# Antibody substitutions against a RelE/StbE mRNA interferase

The target, mRNA interferase RelE/StbE from Thermodesulfobacteriota: MAYKIKYTPATLKQLSKLDKPIAKKIMDYMDDRAEHPTGAGKALKGNLKGHWRHRVGNYRVISFIDDDVLTVLVVRIGHRKNVYHK

The starting antibody Fv: VH: EVKLEESGGGLVQPGGSMKLSCVASGFDFDIYQINWVRQSPEKGLEWVAEIANIHDRIVTYYAESVKGRFTISSDKSKRSVYLQMNNLRAEDTGIYFCSLLLGDYDYWGQGTLVTVSS VL: QAVVTQESALTTSPGETVTLTCRSSTGAVLKDNDANWVQEKPDHLFTGLIGGTSDRIPGVPARFSGSLIGDKAALTITGAQTDDEAIYFCALLGRFETVFGGGTKLTVL

Backbone model:
């Protein structure tokens, strides 16, 4: 069962600021989440339940997986060096 | 210098169709988030649709009020974004702007008037 | 469906500091809501002021600043000028959509 991959407008803006190879790598990884929503990601807990953290090179991608509407929503992208500067 | 120029508005009957165009210049057309926003006296500003291009990956979103009736698209070779509007209703009447809303380069065109009336 | 609420109207005087606010029906406005502020002048002349909650658009005067104050996004005009008389809209990113507020009519007397 295939999930739709959606990006918040904020994450589209983040992607637009990345070098082309990196942006492509992240989006290709997320495209694969259509058939493997969790991938090799890590489930987040507590107030982030339903969220997953993925590692793509030096970047981390936070997604929300909504099984009711079969959607993986990308909500945050960040370089691992800057993960705590939000 | 960023420029956005809308065209294609006019008078149309309910149930009719119309295609709006937005010609863009002054930025990298391989990377953009362009929005259609409309303004009416009754509803103020209303976001209609978004098209984003991220290195040839196209992403589109629509407001619930237009989903299934409107289609946003682009033509990279013409540096243009389009809004195909079908099954038009009186409530679609307004001034339609294309905009680089949301981010560091928020620029608006001058708008094109769409009037849906018998 | 999110509703974005702004003051209907505010009045200030030249030289004063005025703050416009923007609230979401779904909860506190956060950095991820990417608040945008846009100025409308006659006739339907829209000028972007602030994006990304606090990032001033190039060419926008320094008297305009954006921030989060409590649960709301805010636009602050420090040292208002008569030319700042306009309607100010905020826009917030929801999950899949952008939602505009109803606009604040700012009068400078």

Antibody residues carry VH or VL and are numbered sequentially along each chain; residues without a prefix belong to the target.

The site centers on a helical surface where hydrophobic P9, L12, L15 and M27 lie among the lysines K13, K17, K20 and K24. Acidic D28 and D31 sit at one edge, and strands supply K6, Y7 and L73 at another.

All structures and binding outcomes here are computed, and none comes from an assay. Each candidate is compared with the baseline, the best design so far.

## VH R57N + VH D104H

VH R57, in CDR-H2, packs against M27 and forms salt bridges with D28 and D31, though it lies near the like-charged K24. VH D104, in CDR-H3, pairs with K13 and K17.

Computed binding goes down, and the complex cannot be placed reliably. Both substitutions remove a charge that complements the target, which plausibly explains the loss, but their shares cannot be separated.

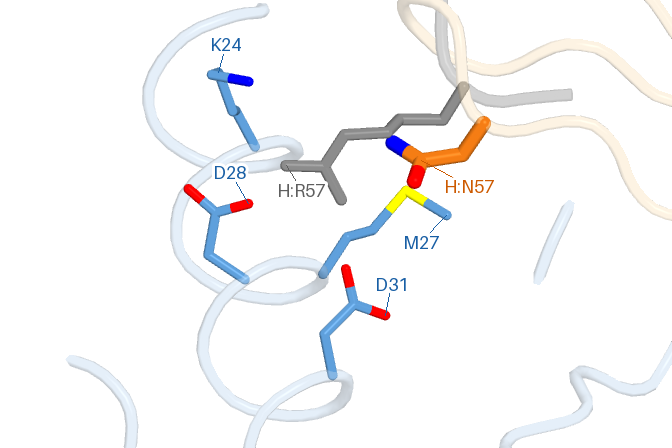
VH R57N near K24, M27, D28 and D31, with the old side chain gray, the new one orange and target residues blue. In every panel, a dashed line is a polar contact in that particular model; the text goes by what most predictions agree on, which may be fewer bonds.

## VH R57F

Here only the arginine contacting M27, D28 and D31 changes.

The calculation disfavors phenylalanine, again without a dependable pose. A ring could cover methionine but cannot form salt bridges, so the arginine's attraction to the aspartates probably outweighs any repulsion from K24.

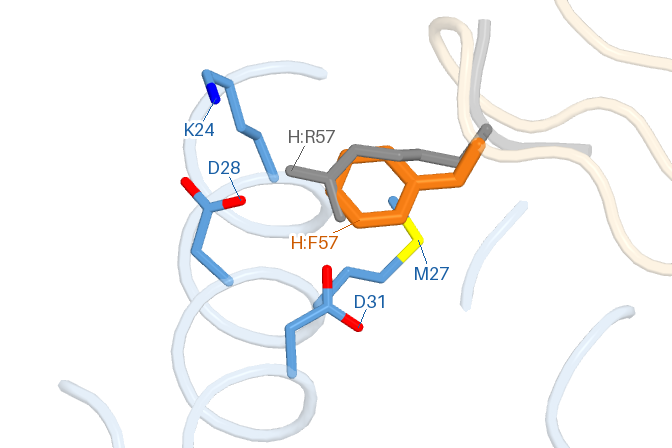
VH R57F beside K24, M27, D28 and D31.

## VL F96E

VL F96, in CDR-L3, rests against K6 and L73.

Computed binding goes up, making this the new baseline. Glutamate still lies along K6 and adds a salt bridge to it. That pairing appears to be worth more than the packing lost between VL 96 and L73, and between VH Y61 and K6.

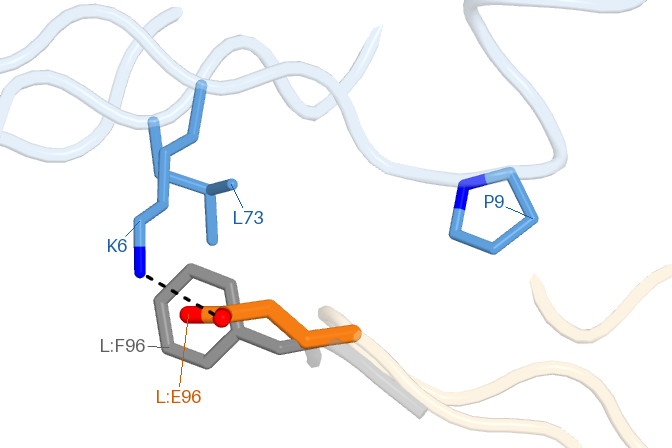
VL F96E with K6, P9 and L73.

## VH L101Y + VL K31P

Neither VH L101 in CDR-H3 nor VL K31 in CDR-L1 holds a steady contact with the target.

The pair is favored by the calculation, and both are carried forward. VH Y101 packs against K13 and VH Y61 gains packing on Y7, while VL P31 makes no lasting contact. Tyrosine suits the hydrocarbon stem of a lysine, and proline may stiffen its loop, so either could contribute.

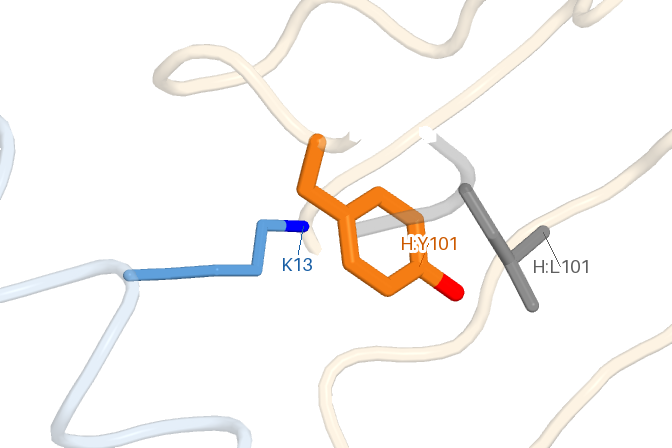
VH L101Y near K13, with the old binder superposed on the new pose.

## VL L93T + VL E96P

In CDR-L3, VL L93 covers P9 and A10, and VL E96 pairs with K6.

Computed binding falls sharply, and no trustworthy pose emerges. Threonine offers less hydrophobic surface, while proline removes the charge and constrains the backbone. Either could undermine this loop's hold.

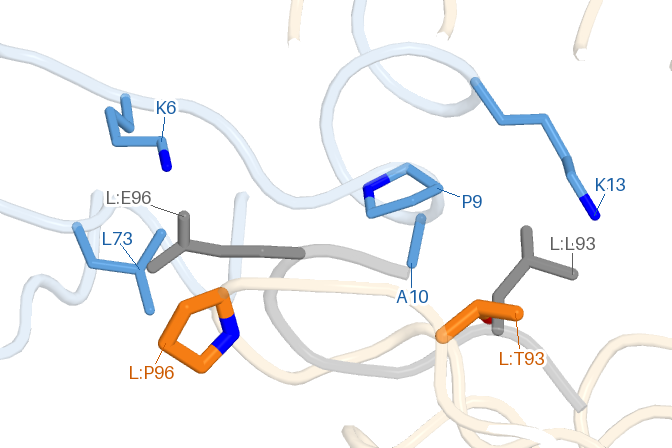
VL L93T + VL E96P with K6, P9, A10, K13 and L73.

## VH G103E + VL D34Y + VL N36Y

VH G103 grazes K13, S16 and K17. VL D34 packs against K13 and forms a salt bridge with it, and VL N36 lightly touches the same lysine.

This candidate is disfavored by the calculation. VL Y34 packs against A10 and K13, VL Y36 only brushes K13, and VH E103 finds no steady partner. VH I54 trades M27 for L15, and VH Y61 loses its packing on Y7. A likely cost is the lost salt bridge, which the new glutamate does not replace.

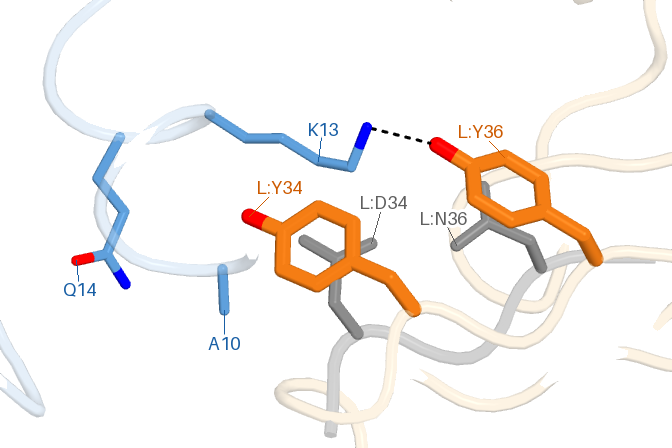
VL D34Y + VL N36Y near A10, K13 and Q14.

## VH A52I + VL D32E + VL G52A

VH A52 sits against L12, VL D32 forms a salt bridge with R76, and VL G52 skims K13.

Computed binding drops steeply, leaving the pose uncertain. Every substitution enlarges a residue already close to the target, so crowding is possible, though no individual cause can be identified.

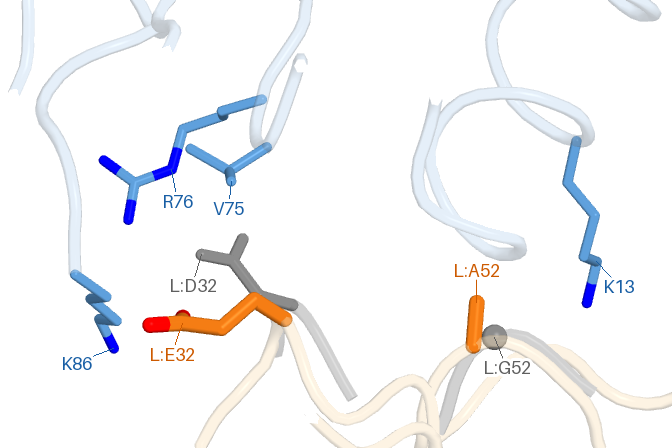
VL D32E + VL G52A near K13, V75, R76 and K86, with the variant superposed on the earlier pose.

## VH I31N + VL D32L

VH I31, in CDR-H1, packs against S16, while VL D32 pairs with R76.

The calculation favors this candidate, which becomes the baseline. VH N31 keeps the packing and adds a hydrogen bond to the S16 backbone. VL L32 gives up the salt bridge and lightly touches A10, V75 and R76. Meanwhile, VH I54 leaves M27 for L12 and L15, and VH H55 gains a hydrogen bond to the L15 backbone. A better fit along the helix may underlie the gain.

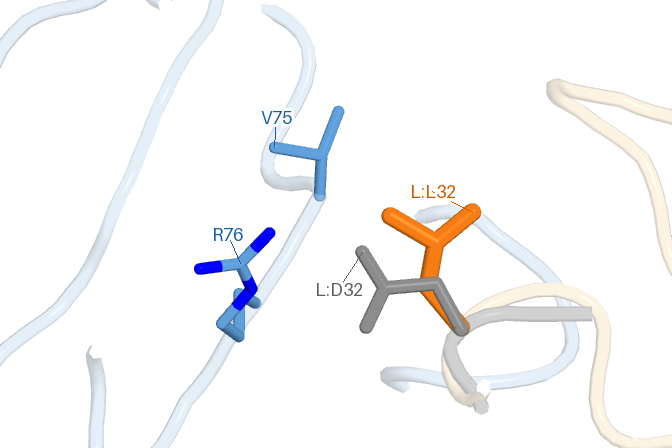
VL D32L beside V75 and R76.

## VH I54F + VH Y101V + VL P31R

VH I54 lies on L12, L15 and S16. VH Y101 packs against K13, and VL P31 just reaches K86.

Computed binding goes down by a large margin. VH F54 contacts Y7, L12, L15 and M27, VH V101 still meets K13, and VL R31 packs against the like-charged K86. However, VH N31 loses S16, and VH H55 loses a hydrogen bond to the L18 backbone. The bulky ring may displace its neighbors, although the other substitutions could also be responsible.

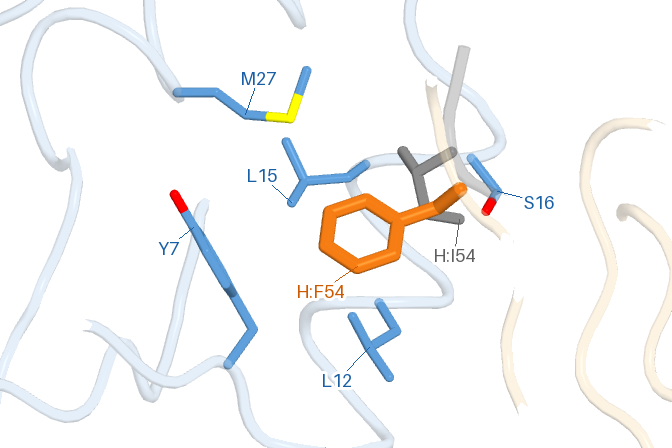
VH I54F among Y7, L12, L15, S16 and M27.

## VH N31T + VH Y101F

VH N31 packs against S16 and hydrogen-bonds to its backbone, while VH Y101 leans on K13.

The calculation strongly disfavors the pair. Threonine keeps the packing without the hydrogen bond, and phenylalanine has no steady contact. VH H55 also loses A23, while VH I54 regains M27. These chemically modest changes suggest that the placement of polar groups matters at one or both positions.

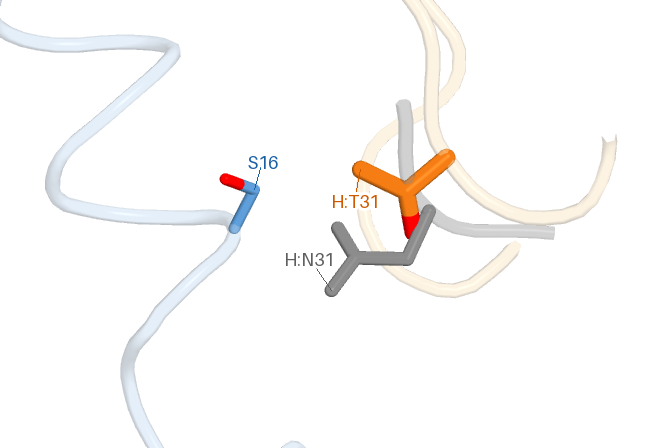
VH N31T next to S16.

## VH Y101L + VL L32D

Both substitutions restore starting residues, replacing the tyrosine on K13 and the leucine that brushes A10, V75 and R76.

Computed binding goes down. VL D32 recovers its salt bridge with R76, but VH L101 makes no steady contact and VL D34 stops packing against K13. The restored charge pair apparently cannot compensate for poorer coverage of that lysine.

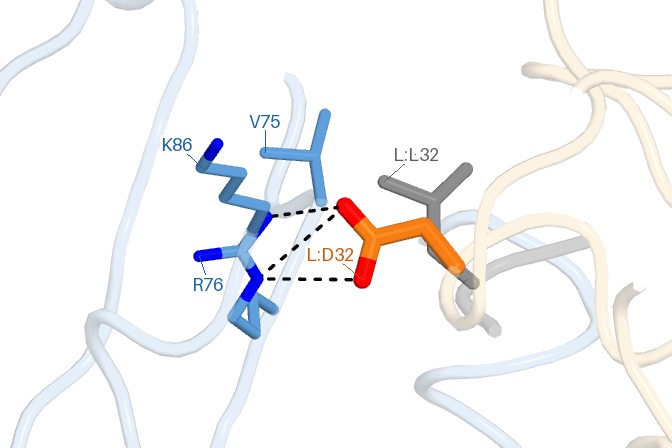
VL L32D with V75, R76 and K86.

## VH E50N + VH I54L + VL R95S

VH E50 grazes P9 and L12, VH I54 covers L12, L15 and S16, and VL R95 packs against L73.

Computed binding stays about level, so the baseline stands. VH L54 exchanges L12 for M27, while VH N50 and VL S95 make only glancing contacts. VL D34 gains A10, but VH Q33 and VH H55 lose hydrogen bonds to the target's backbone. These positions may be tolerant, or opposing effects may cancel.

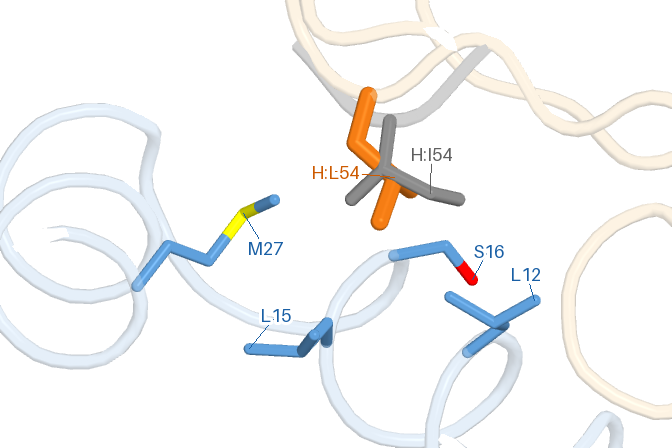
VH I54L among L12, L15, S16 and M27.

## VH Y101L + VL P31A

VH Y101 rests on K13, and VL P31 makes slight contact with K86.

The combination is disfavored by the calculation. Neither new residue holds a contact, and although VH I54 gains M27, VL D34 again loses its packing on K13. This recurrence hints that the tyrosine helps organize the residues around K13, but losing proline may matter too.

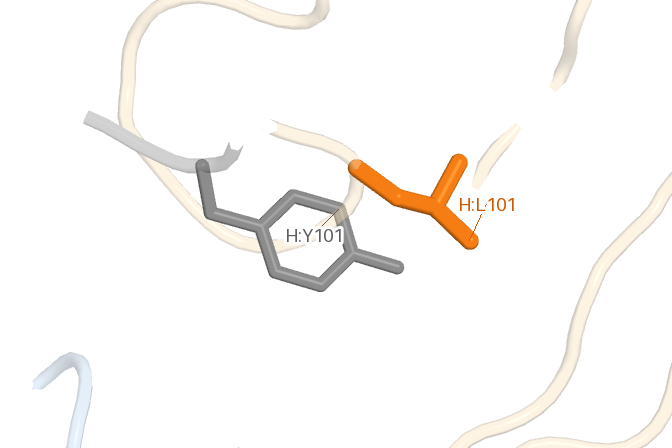
VH Y101L, with the old binder superposed on the new pose and no target residue close enough to draw.

## VH Y32F + VL A35V + VL I57A

None of these residues, in CDR-H1, CDR-L1 and CDR-L2 respectively, touches the target steadily.

Computed binding rises, and all three enter the baseline. The replacements make no steady contacts either. Elsewhere, packing appears between VH E50 and P9, VH D104 and K13, and VL D34 and A10, while VH N31 loses S16 and VH Q33 loses L12. The loops may settle differently, but the contacts do not clearly explain the gain.

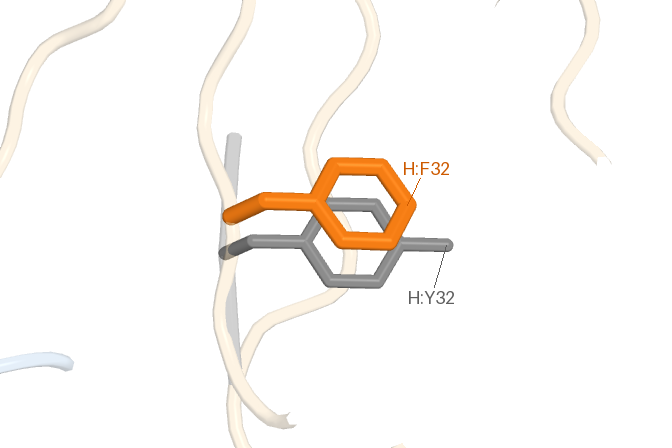
VH Y32F, with no target residue near enough to draw.

## VH I54V

This substitution shortens the side chain lying on L12, L15 and S16.

Computed binding is essentially unchanged, and isoleucine stays. Valine retains L15 and S16 but loses L12, which VH Q33 now covers. That compensation may explain why the smaller residue is tolerated.

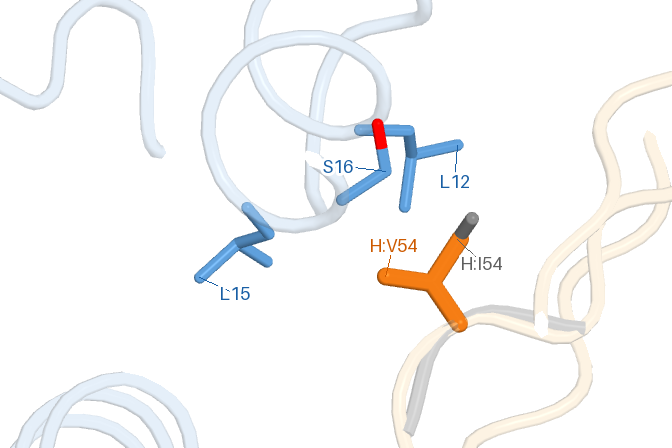
VH I54V with L12, L15 and S16.

## VH Y101L + VL P31E

VH Y101 packs against K13, and in this baseline the backbone of VL P31 hydrogen-bonds to R76.

The calculation heavily disfavors this candidate. VH L101 only grazes K13, and VL E31 brushes R76 without a hydrogen bond or salt bridge. VH N31 and VH Q33 regain packing on S16 and L12, but VH E50 loses P9 and VL L93 loses A10. A looser hold on both K13 and R76 is a plausible cause.

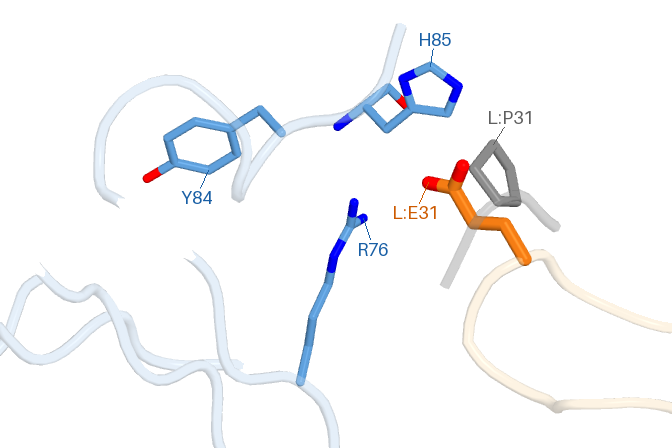
VL P31E near R76, Y84 and H85.

## The resulting design

The best design carries VH I31N + Y32F + L101Y and VL K31P + D32L + A35V + I57A + F96E. Its predicted binding is far better than that of the starting antibody, and its interface is modelled with confidence.

Its sequences: VH: EVKLEESGGGLVQPGGSMKLSCVASGFDFDNFQINWVRQSPEKGLEWVAEIANIHDRIVTYYAESVKGRFTISSDKSKRSVYLQMNNLRAEDTGIYFCSLYLGDYDYWGQGTLVTVSS VL: QAVVTQESALTTSPGETVTLTCRSSTGAVLPLNDVNWVQEKPDHLFTGLIGGTSDRAPGVPARFSGSLIGDKAALTITGAQTDDEAIYFCALLGREETVFGGGTKLTVL

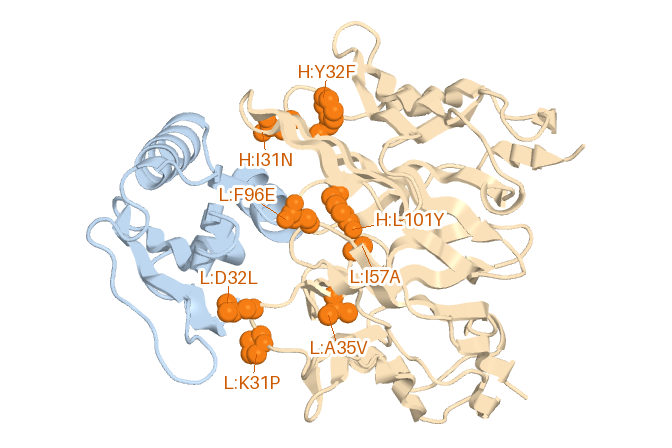
The whole final complex, with the target pale blue, the binder pale orange and side chains that differ from the start as orange spheres.

## What this target wants from a binder

The predictions favor matching charges locally: acids at VL 96 for K6, VL 34 for K13 and VH 104 for K13 and K17, with arginine at VH 57 for D31 and M27. Single substitutions support the choices at VL 96 and VH 57. VH D56 also pairs with K20 in the final model. A salt bridge to R76 appears dispensable, since VL L32 packs there and the VL P31 backbone supplies a hydrogen bond.

They also favor tyrosine at VH 101 against K13. Every candidate that removes it is disfavored, although none changes it alone.

For the hydrophobic surface, the predictions favor a modest aliphatic residue at VH 54, where isoleucine and valine fare alike, with VH V59 on L12 and VL L93 on P9 and A10. Around these, VH Q33, VH H55 and VH Y61 hydrogen-bond to the target's backbone.

The calculations argue against removing the charges that face K6, K13, K17 and D31. More tentatively, because the evidence comes from combined substitutions, they discourage added bulk at VH 52 or VH 54 and replacement of the proline at VL 31.